# Shaping a minibinder for a bacterial ribosomal RNA adenine dimethylase

The target is a bacterial protein annotated as a ribosomal RNA adenine dimethylase, and the sequence used may represent just one domain.

Target sequence: MKLKVLFLISSFFFLSPFSSFAGFPEGKNGYDLEKLEKSFRLPCDEIGNDDCLSRVFGVGACTWIFGIKNGKEPSDALRIADQVLIALLKGNNLDINSAFNKDGSIKENIKKGSSYRINFCKEETKLAIPKLIKKLPEGIELDEERVENLATLFPLQYLSMFEVMRKRK

The binder is a helical miniprotein of 83 residues.

Starting design: MTEFEKLVEEYKKEKGKDNKNLKSIDDLTEEEMYWFVKRLFKDMTIEDIINLLFGIIMADPEGKGRKEALKKFLKKYLKKKDK

The site combines a largely nonpolar helical surface, including the target's Leu132, Leu150, Leu153, Phe154 and Met161, with a loop running from Leu136 to Leu142. The binder's third helix lies along the helical surface, while its second meets the loop and the target's Arg146.

All structures and changes in binding described here come from a computational model, and none has been measured. Each variant makes one replacement in the current lead, the best design so far, and is compared with it.

## Lys38Phe

Lys38, in the binder's second helix, rests against the target's Ile140 and forms a hydrogen bond to the backbone of Glu138. A first look at Lys38Phe predicts much weaker binding. The ring touches the target's Pro137, Gly139 and Ile140 but cannot supply the hydrogen bond, which suggests that nonpolar contact is a poor substitute for a donor at this loop. The starting design remains the current lead.

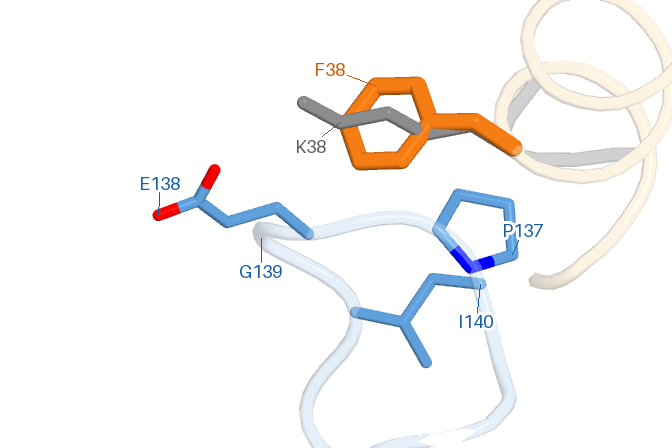
Lys38Phe beside the target's Pro137, Glu138, Gly139 and Ile140, with the old side chain gray, the new one orange and target residues blue. In every panel, a dashed line is a polar contact in that particular model; some don't hold up in repeat predictions, and the text doesn't count them.

## Ile57Ser

Ile57, in the binder's third helix, contacts the target's Pro74, Leu132 and Phe154. Ile57Ser is likely neutral for predicted binding. Serine reaches only Pro74, but the binder's Leu53 picks up the target's Ile133 and its Met58 picks up Ser75, perhaps offsetting the loss. Isoleucine is retained.

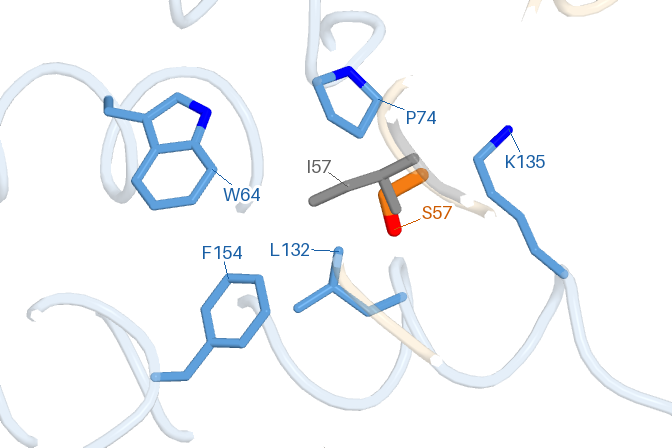
Ile57Ser with the target's Trp64, Pro74, Leu132, Lys135 and Phe154.

## Phe54Tyr

One turn earlier, the binder's Phe54 lies against the target's Trp64, Gln157 and Met161. In silico, Phe54Tyr should leave affinity about where it is. Tyrosine keeps Gln157 and Met161, loses Trp64 and finds no hydrogen bond for its hydroxyl. Either ring seems adequate, and the current lead stands.

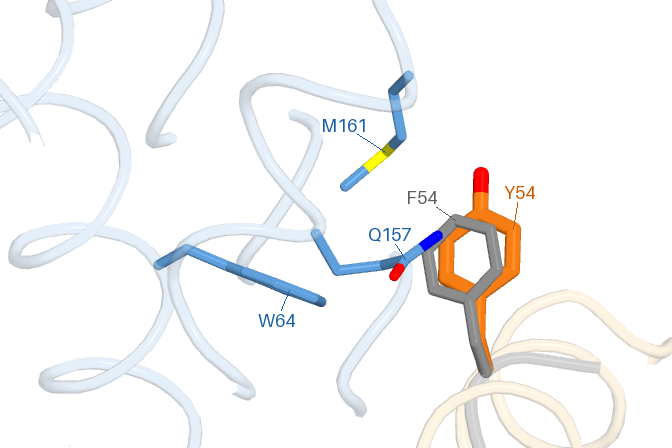
Phe54Tyr with the target's Trp64, Gln157 and Met161.

## Lys42Tyr

Lys42, at the end of the binder's second helix, makes a hydrogen bond through its backbone to the target's Arg146. Modelling suggests that Lys42Tyr has little effect on binding. That bond persists, and tyrosine adds one to the backbone of the target's Glu141. The addition may do little more than replace a bond to water, and it is not carried forward.

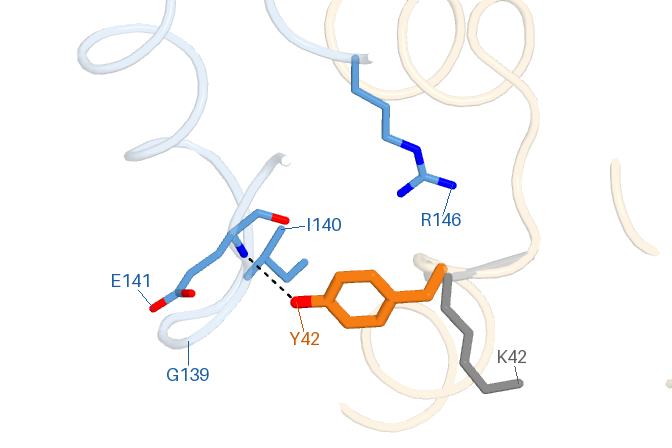
Lys42Tyr with the target's Gly139, Ile140, Glu141 and Arg146.

## Pro61Tyr

Pro61, at the far end of the binder's third helix, only grazes the target's Ser75. Pro61Tyr is likely an improvement in predicted binding. Tyrosine lies against the target's Leu78 and Arg79 and forms a hydrogen bond to Asp82, while its backbone bonds to Arg79.

Elsewhere, the binder's Glu62 gains a salt bridge to the target's Arg168. Less favorably, the binder's Met58 loses the target's Leu78, and its Arg66 approaches the similarly charged Lys135. The gain plausibly comes from a large ring covering surface that proline cannot reach, helped by the local rearrangement. This variant becomes the current lead.

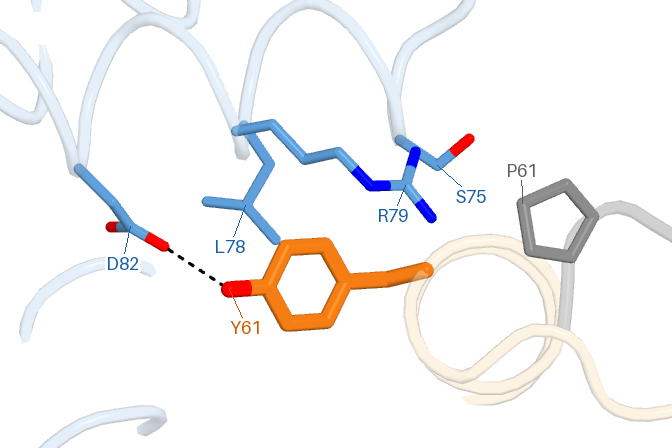
Pro61Tyr, with the old binder laid onto the new pose, beside the target's Ser75, Leu78, Arg79 and Asp82.

## Met33Ala

Met33, in the binder's second helix, has no lasting contact with the target. Computed binding should be much the same with Met33Ala. Alanine also stays out of the interface and suits a helix well, which may explain the indifference. The current lead keeps methionine.

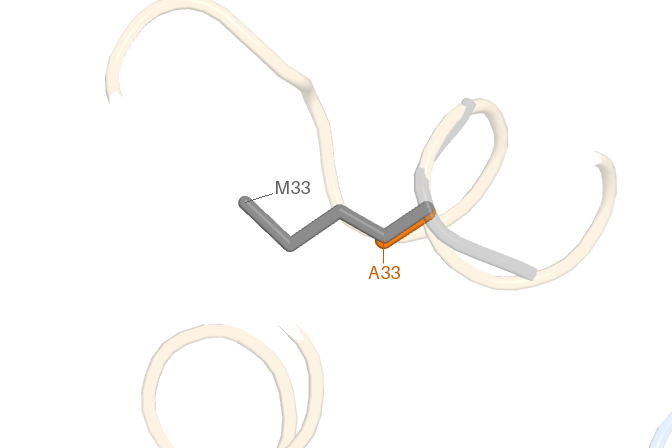
Met33Ala, with no target residue near enough to be drawn.

## Ile46Ser

Near the start of the binder's third helix, Ile46 touches the target's Arg146, Asn149 and Leu150. A first look at Ile46Ser predicts little change in binding. Serine merely brushes those residues and Leu153. The binder also loses the backbone bond from Lys42 to the target's Arg146, while its Asp60 gives up both a salt bridge with the target's Lys135 and an unfavorable approach to Glu73. The contacts do not explain why these losses cost so little. Isoleucine stays.

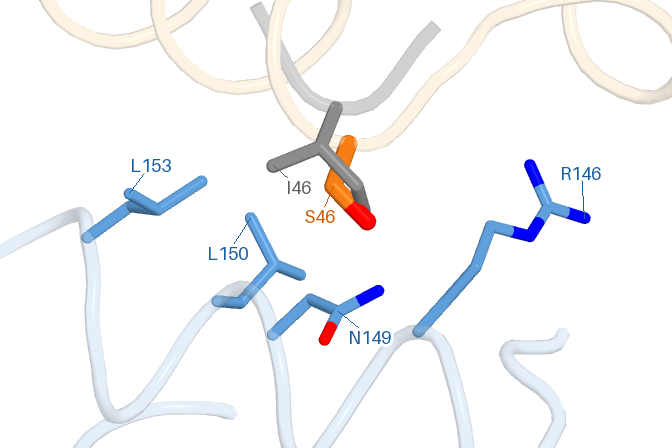
Ile46Ser with the target's Arg146, Asn149, Leu150 and Leu153.

## Leu53Glu

In the current lead, Leu53 sits midway along the third helix, against the target's Leu136 and Phe154. Leu53Glu is likely a wash for predicted affinity. Glutamate touches the target's Leu132 instead. The binder's Ile57 trades the target's Trp64 for Met161, and its Met58 reaches Val164, while the Val37 contact with the target's Pro137 and the Asp60 salt bridge disappear.

A charge among nonpolar groups is usually costly, so the shifting of neighbors may be absorbing the penalty. The replacement is not kept.

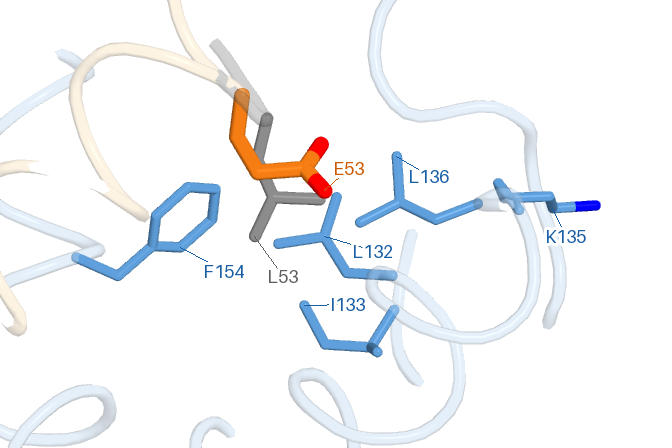
Leu53Glu with the target's Leu132, Ile133, Lys135, Leu136 and Phe154.

## Asn19Thr

Asn19 lies in a binder loop and makes no persistent contact with the target. In silico, Asn19Thr should not alter affinity appreciably. Threonine likewise stays clear, so the target probably has little means of distinguishing these small polar residues. The current lead is unchanged.

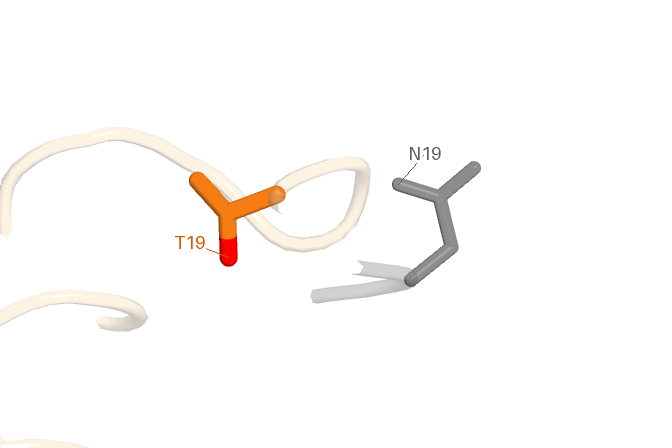
Asn19Thr, with the old binder laid onto the new pose and no target residue close enough to show.

## Ile57Val

The binder's Ile57 now touches the target's Trp64, Pro74 and Phe154. Modelling suggests that Ile57Val makes little difference to binding. Valine keeps only Pro74. The binder's Lys38 gains the target's Gly139, and its Ile46 moves from Arg146 to Leu153. Together with the serine variant, this implies that the full reach of isoleucine is dispensable, although Ile57 remains in the current lead.

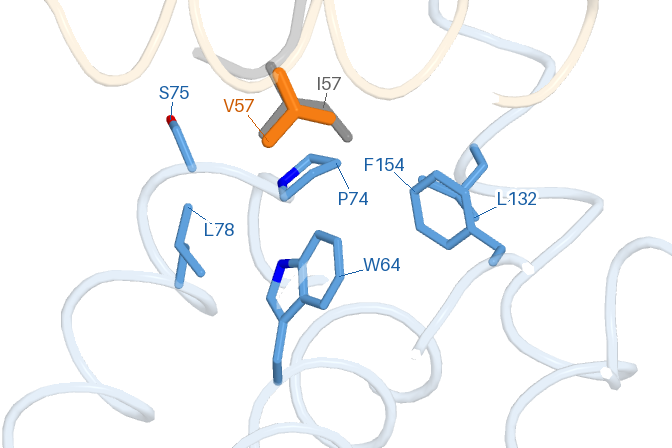
Ile57Val with the target's Trp64, Pro74, Ser75, Leu78, Leu132 and Phe154.

## Met44Phe

Met44, in the loop between the binder's second and third helices, bonds through its backbone to the target's Arg146. Met44Phe is likely neither a gain nor a loss in computed binding. Phenylalanine preserves the bond and adds no contact, as might be expected where the main chain does the work. It is not adopted.

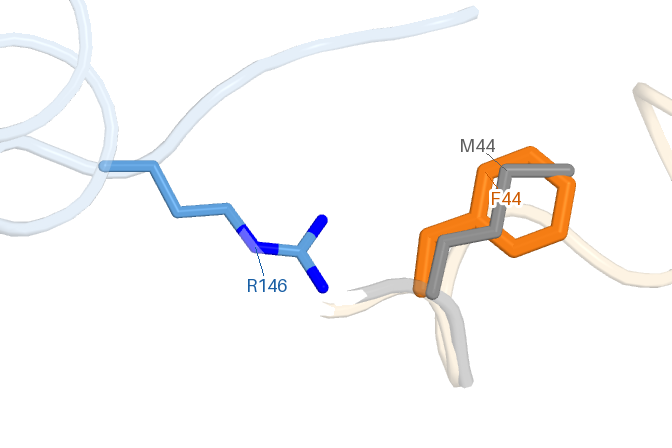
Met44Phe beside the target's Arg146.

## Tyr61Phe

The binder's Tyr61 covers the target's Leu78 and Arg79, with a backbone hydrogen bond to Arg79 and a side-chain bond to Asp82. With Tyr61Phe, predicted affinity should stay about level. Phenylalanine loses the bond to Asp82 and keeps the rest. Because only the hydroxyl is removed, the earlier gain probably owes more to the ring and the accompanying rearrangement than to that bond. Tyrosine is retained.

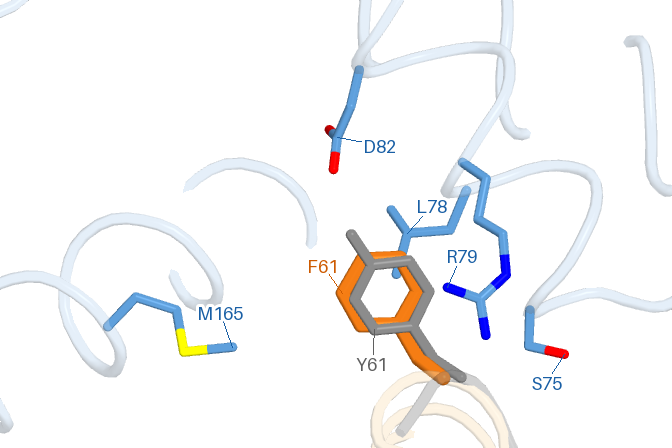
Tyr61Phe with the target's Ser75, Leu78, Arg79, Asp82 and Met165.

## Ile56Arg

Ile56, in the binder's third helix, leans on the target's Lys135. A first look at Ile56Arg predicts essentially unchanged binding. Arginine keeps the contact, perhaps through the nonpolar part of its side chain, and the binder's Arg66 is no longer close to the like charge of Lys135. The position appears to tolerate a positive charge without benefiting from it, and the current lead stands.

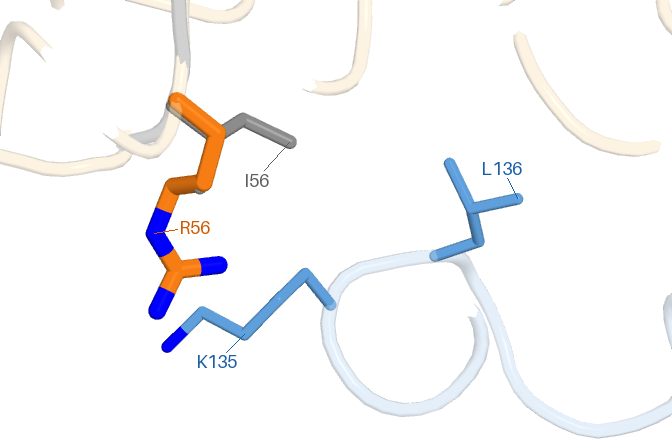
Ile56Arg beside the target's Lys135 and Leu136.

## Glu32Asp

Glu32, in the binder's second helix, does not engage the target consistently. Glu32Asp is likely neutral for modelled binding. Aspartate preserves the charge and is equally uninvolved, so the interface probably sees little difference. Glutamate stays.

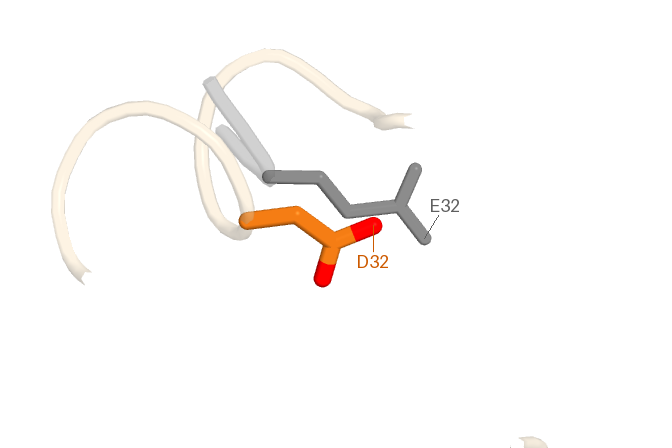
Glu32Asp, with no target residue within drawing range.

## Tyr34Asp

Tyr34, also in the binder's second helix, rests against the target's Pro137. In silico, Tyr34Asp should raise affinity for the target. Aspartate still touches Pro137. The binder's Lys38 shifts from the target's Pro137 to Gly139 and its Ile46 from Arg146 to Leu153, while its Leu53 gains Leu150 and its Ile50 loses Phe154.

These exchanges do not clearly explain the gain. A smaller side chain may let the helix settle against the loop, or the negative charge may suit the target's nearby Lys135, although no salt bridge appears. This variant becomes the current lead.

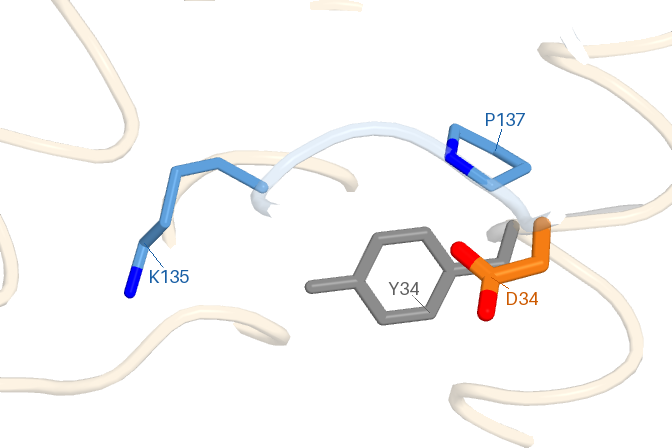
Tyr34Asp beside the target's Lys135 and Pro137.

## The resulting design

The best design carries Pro61Tyr and Tyr34Asp. Its predicted binding is far better than that of the starting design, and its interface is modelled with confidence.

Final design: MTEFEKLVEEYKKEKGKDNKNLKSIDDLTEEEMDWFVKRLFKDMTIEDIINLLFGIIMADYEGKGRKEALKKFLKKYLKKKDK

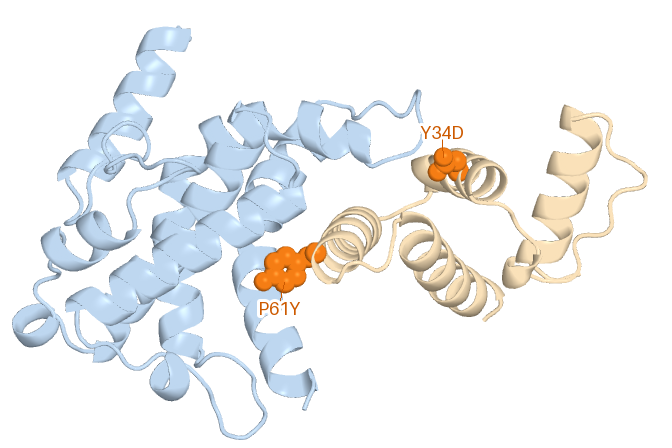
The final complex, with the target pale blue, the binder pale orange and the side chains that differ from the start as orange spheres.

## What the target asks of a binder

The predictions favor a largely nonpolar helix face along the target's helical surface. Here the binder's Ile46, Ile50, Leu53, Phe54 and Ile57 cover a strip that includes the target's Trp64, Leu132, Leu150, Leu153, Phe154 and Met161. This face tolerates individual smaller or more polar side chains at binder positions 46, 53 and 57, but none brings a gain, and their combination is untested.

At one end, the predictions favor an aromatic ring over proline at binder position 61, set against the target's Leu78 and Arg79, with the hydroxyl optional. The binder's Glu62 pairs with the target's Arg168 alongside it. At the other end, they favor aspartate over tyrosine at position 34, beside the target's Pro137. Nearby, the binder's Phe41 meets the target's loop, and the backbone at positions 41, 42 and 44 holds the target's Arg146, with no benefit seen from new rings at 42 or 44.

Binder position 38 appears to need a hydrogen-bond donor such as lysine, able to reach the backbone of the target's Glu138. Trading that donor for a purely nonpolar ring is the change the predictions most clearly advise against.